# Editing a minibinder against Caloramator 8-oxo-dGTP diphosphatase

The target is 8-oxo-dGTP diphosphatase from Caloramator.

Target sequence: MKEVTAAIIIEDDKVLIAKRKDGNIKGKWEFPGGKVEKGESYEDCLIREIKEELNIEIEIIKHYQTNIHTYDNGVIKLIAFIAKAETFDFVLSVHDEIKWVDASELLNFDLAPADIPIAEQLIKDINNNIL

Starting binder: QQSLSEIRREARRLFRELYRIERRIARASGGPSPIRRSRKYRLARRFYFRLFSGELSEAEARAVLRLSERMLRAARAELRRLQQ

Every structure and every effect on binding described here comes from computation rather than experiment.

## R to L at position 46

What happens when leucine replaces this arginine in the binder's second helix?

Prediction: Affinity is about the same. R46 forms a salt bridge with target D12, while leucine makes no steady contact. The bridge appears dispensable, though shifting contacts in the binder's loop may compensate. The starting binder remains the working design.

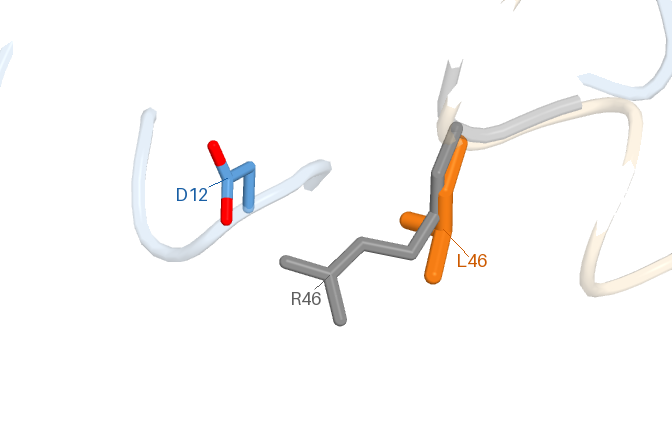
R to L at position 46 near target D12, with the old side chain gray, the new one orange and target residues blue. Dashes in these pictures mark polar contacts in a single prediction; the text follows the consensus of the predictions, so the two can differ.

## F to Y at position 49

What does an added hydroxyl do on this helix 2 ring?

Prediction: Binding is weaker, so F49 stays. Both rings lie against target E11, D12, F88 and W100. The larger, more polar tyrosine may fit less comfortably, but salt bridges also rearrange elsewhere, leaving the cause uncertain.

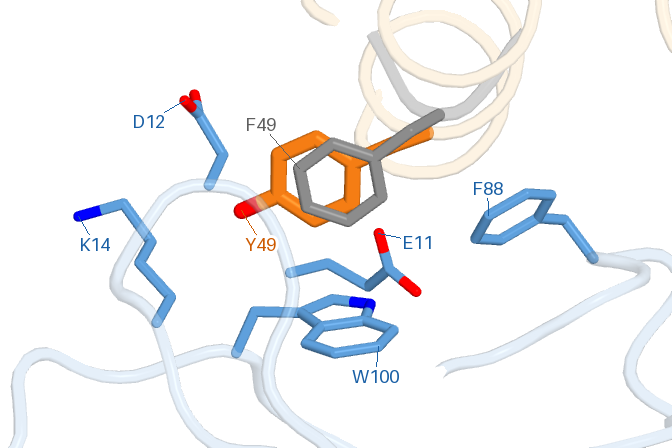
F to Y at position 49, among target E11, D12, K14, F88 and W100.

## R to Y at position 16

How does tyrosine compare with arginine here in helix 1?

Prediction: Affinity decreases sharply, and the edit is dropped. R16 forms salt bridges with target E57 and D89, and hydrogen bonds with target T87 and the N55 backbone. The variant cannot be placed reliably, plausibly because neutral tyrosine cannot reproduce that network.

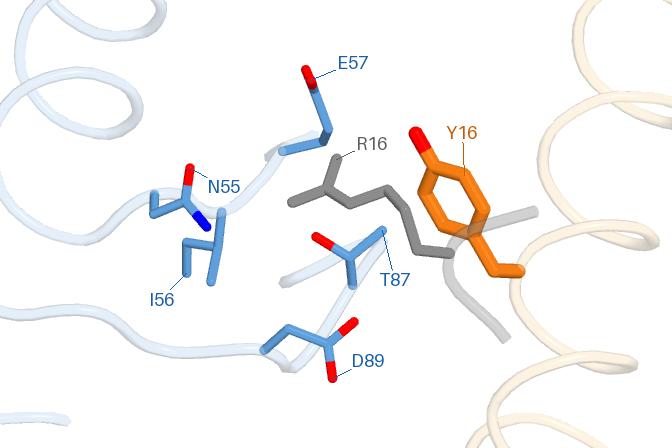
R to Y at position 16, near target N55, E57, T87 and D89.

## R to M at position 16, R to K at 37, R to L at 50

What follows from replacing arginines in helix 1, the loop and helix 2?

Prediction: Binding is much weaker, so the working design stands. R37 pairs with target E59 and E86, while R50 only grazes target D12. No convincing bound arrangement emerges after the edits. Losing the R16 network is a likely cause, though not isolated here.

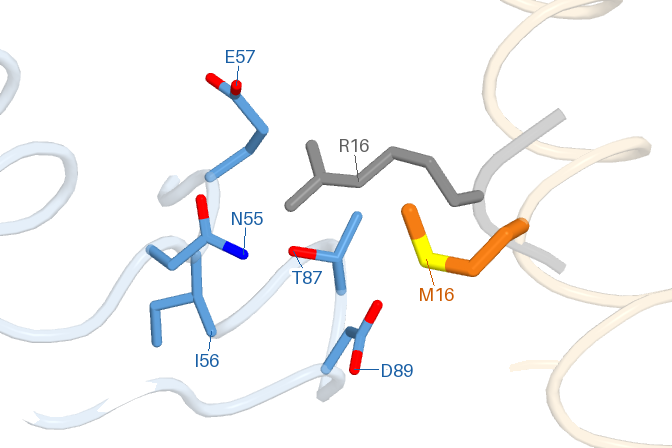
R to M at position 16, near target N55, E57, T87 and D89.

## Y to M at position 48

How does a flexible side chain fare in place of this helix 2 ring?

Prediction: Affinity increases, and the variant becomes the working design. Both residues rest against target F88, so contacts alone do not explain the gain. Methionine may mold itself better to that ring.

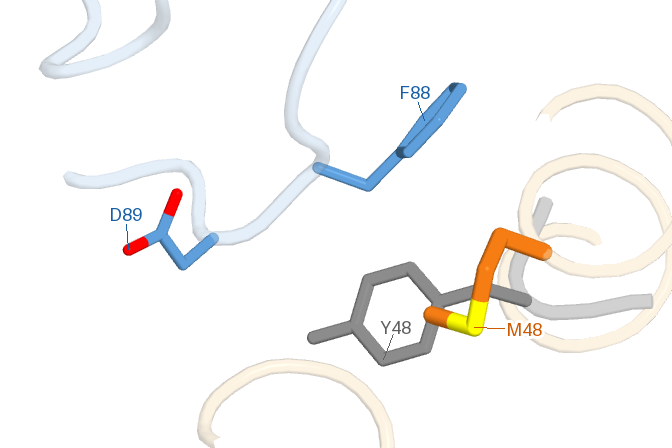
Y to M at position 48, beside target F88 and D89.

## Q to L at position 2, A to V at 11, M to L at 71

What do these hydrophobic replacements do at the N-terminus and in helices 1 and 3?

Prediction: Binding is essentially unchanged, and the edits are left behind. None of these positions steadily touches the target before or after, which probably explains the indifference.

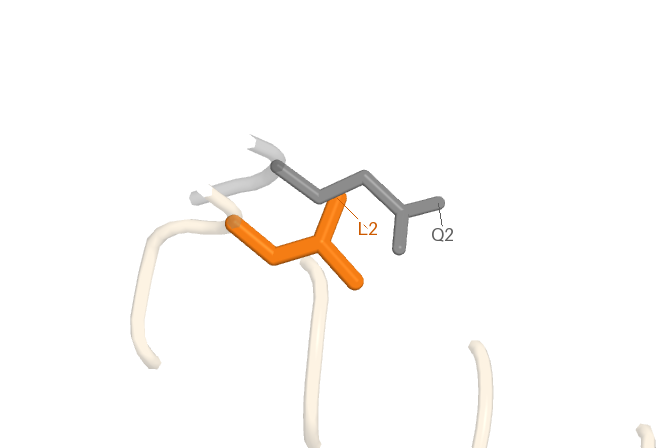
Q to L at position 2, with no target residue close enough to draw.

## F to V at position 49

What if this helix 2 ring gives way to a small, branched side chain?

Prediction: Binding is much stronger, and V49 joins the working design. Valine keeps the ring's contacts with target E11, K14, F88 and W100, losing D12. Binder R46 now touches target E11, and binder E55 gains a salt bridge with target K14, although it also nears the target's like-charged D102. Together with the tyrosine result, this suggests that less bulk lets the helix settle more favorably.

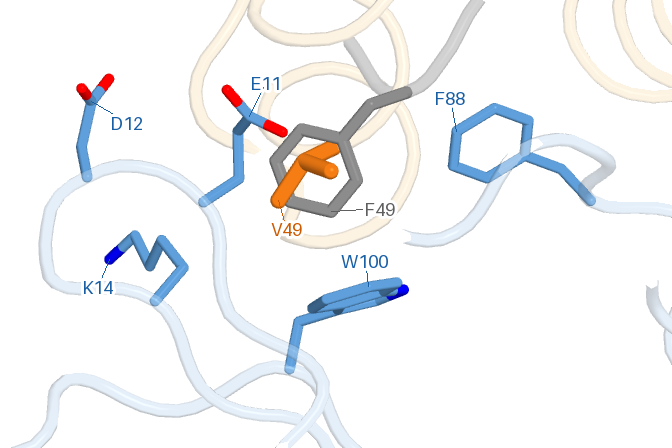
F to V at position 49, among target E11, D12, K14, F88 and W100.

## R to Y at position 36

How does tyrosine fare in the loop between the first two helices?

Prediction: There is a large decrease in affinity, so R36 stays. In the working design it forms salt bridges with target E59 and E86. The variant has no dependable placement, suggesting that this acidic pair needs a positive partner.

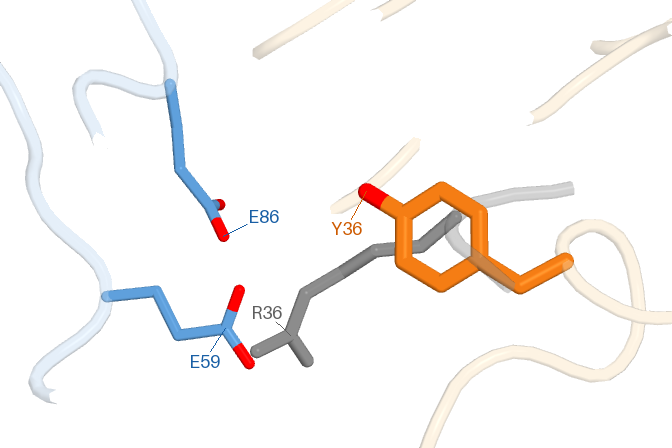
R to Y at position 36, laid onto the earlier design's pose near target E59 and E86.

## F to L at position 15, R to I at 16, R to Q at 45

What comes of smaller, neutral residues across helices 1 and 2?

Prediction: Affinity decreases steeply, and nothing is kept. Beforehand, F15 touches target F88, R16 holds its polar network, and R45 pairs with target E11 and E59. The variant's binding mode is uncertain. Lost charge pairing may be responsible, but no single edit can be blamed.

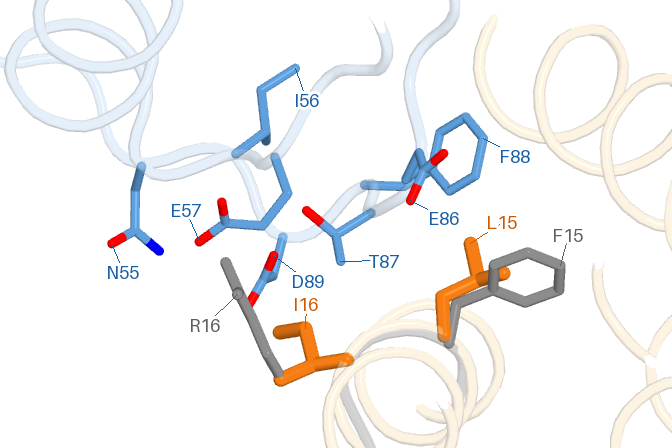
R to I at position 16 and F to L at 15, laid onto the earlier design's pose near target E57, F88 and D89.

## R to K at position 45

Does it matter which positive residue occupies this helix 2 site?

Prediction: Binding is far weaker with lysine, so arginine stays. Lysine keeps the salt bridge to target E11 and gains contacts with target F88 and the A85 backbone, but loses target E59 and K84. Binder R46 also loses its hold on target E11 and D12. Arginine's reach and branched tip seem to matter beyond charge.

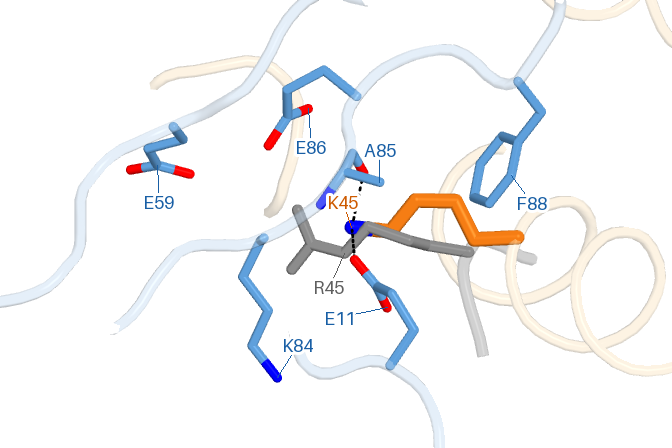
R to K at position 45, near target E11, E59, K84, A85 and F88.

## Y to W at position 19, R to Y at 36, R to Y at 46

What do new aromatic rings do in helix 1, the loop and helix 2?

Prediction: Affinity decreases greatly, and the variant is set aside. Y19 lies against target E57, E86 and T87, while both arginines make salt bridges. The new contacts cannot be modelled with confidence. The position 36 edit is damaging alone and could account for this result.

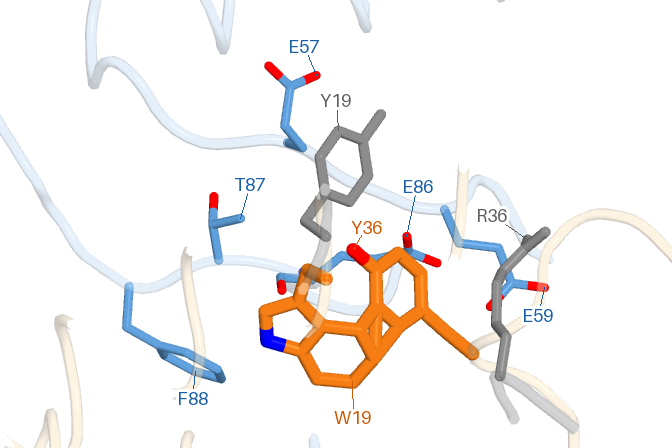
Y to W at position 19 and R to Y at 36, laid onto the earlier design's pose near target E57, E59 and E86.

## R to V at position 16, R to M at 36, R to F at 45

What if three interface arginines become hydrophobic?

Prediction: Much weaker binding results, and the working design stands. These residues in helix 1, the loop and helix 2 pair with target E11, E57, E59, E86 and D89. The variant finds no reliable position, probably because nonpolar groups suit these acids poorly.

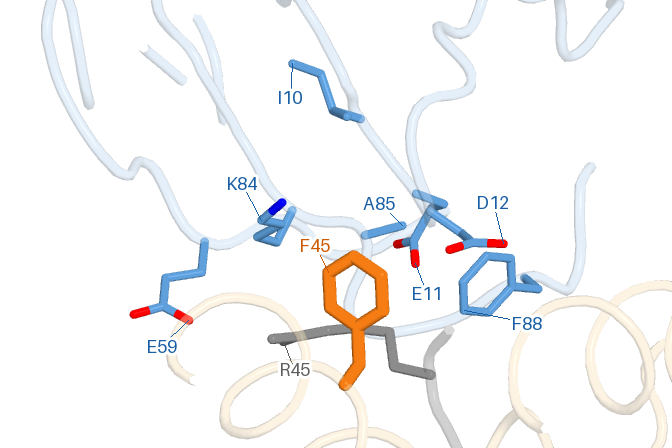
R to F at position 45, near target E11, E59, K84 and F88.

## L to T at position 14, R to Q at 46, F to L at 52

How do smaller side chains fare at these sites in helices 1 and 2?

Prediction: Affinity increases, and all three edits enter the working design. Q46 trades the salt bridge with target D12 for a hydrogen bond and packing. L52 touches target F88, as phenylalanine does, and position 14 has no steady contact either way. Binder R45 loses target E59 and K84. The contacts do not reveal which edit helps.

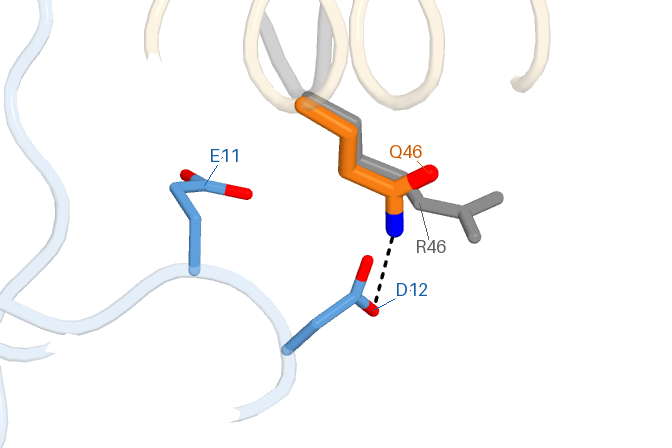
R to Q at position 46, beside target E11 and D12.

## R to N at position 12, L to A at 52, S to V at 53

What happens when both helices change around target F88 and W100?

Prediction: Binding is weaker, and the edits are discarded. N12 still touches target F88 and D89 but lacks arginine's hydrogen bond to the F88 backbone. A52 no longer reaches target F88. These losses may outweigh the firmer contact of V53 with target W100.

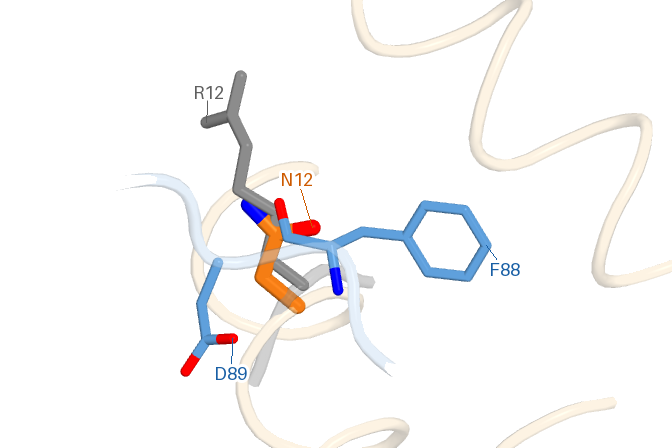
R to N at position 12, beside target F88 and D89.

## S to E at position 5

What does a negative charge do early in helix 1?

Prediction: Affinity holds roughly steady, and S5 stays. Neither side chain has a lasting contact with the target, so the charge is probably too distant to matter.

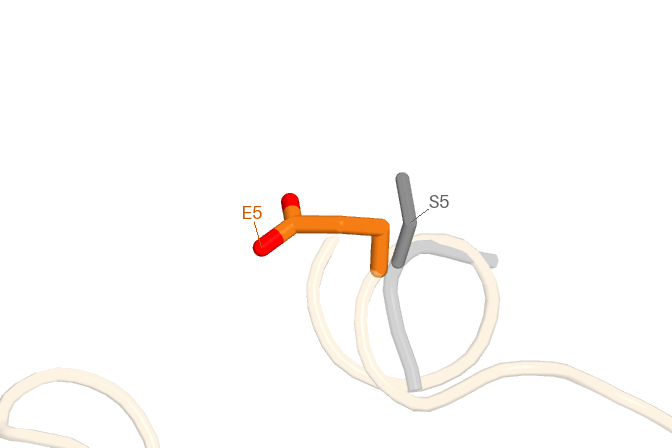
S to E at position 5, with no target residue close enough to draw.

## R to W at position 45, Q to N at 46, E to D at 55

What about a bulky ring and two shorter side chains in helix 2 and the following loop?

Prediction: Binding is far weaker, and the working design stands. The old residues engage target E11, D12 and K14, respectively. No trustworthy complex emerges for the variant. Given the lysine result, losing R45 is a plausible cause, although the shortened side chains may contribute.

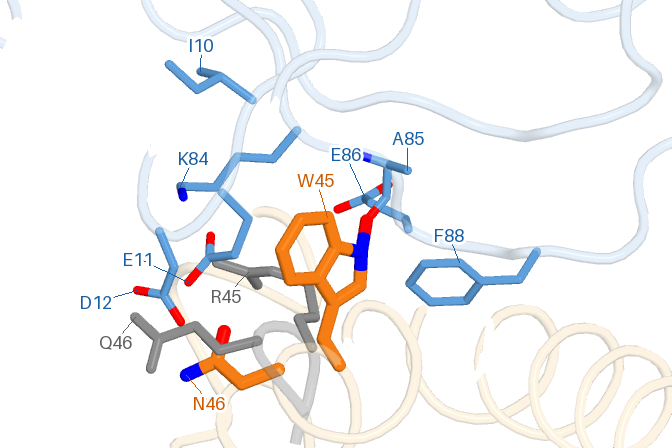
R to W at position 45 and Q to N at 46, near target E11, D12 and F88.

## The final design and what this target wants

The best design carries L to T at position 14, R to Q at 46, Y to M at 48, F to V at 49 and F to L at 52. Its interface is confidently modelled, and its predicted binding is much stronger than the starting binder's.

Final binder: QQSLSEIRREARRTFRELYRIERRIARASGGPSPIRRSRKYRLARQFMVRLLSGELSEAEARAVLRLSERMLRAARAELRRLQQ

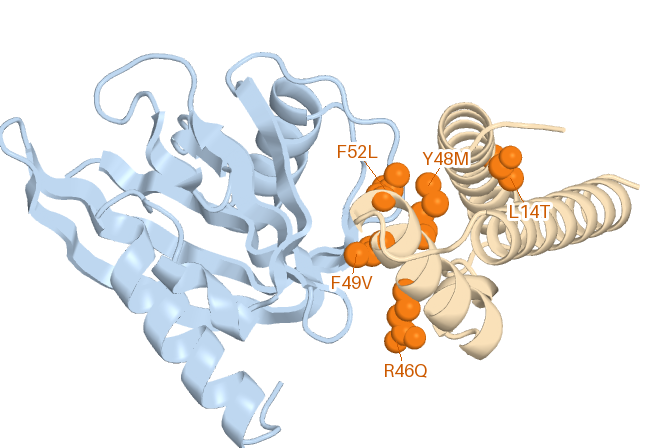
The final complex, with the target pale blue, the binder pale orange and side chains that differ from the start as orange spheres.

The predictions favor a hydrophobic cluster around target F88, built from binder F15, M48, V49 and L52. Methionine at 48 and compact valine at 49, which also reaches target W100, each outperform an aromatic ring.

Around that cluster, they favor arginines facing acids: binder R16 with target E57 and D89, binder R36 with target E59 and E86, and binder R45 with target E11. Binder R12, Y19 and Q46 add hydrogen bonds, and R50 and E55 add salt bridges, though their individual worth is untested.

The predictions argue against tyrosine at 16, 36 or 49, against even lysine at 45 and, less certainly, against shortening R12 and L52. Variants edited only away from the interface leave predicted affinity about the same.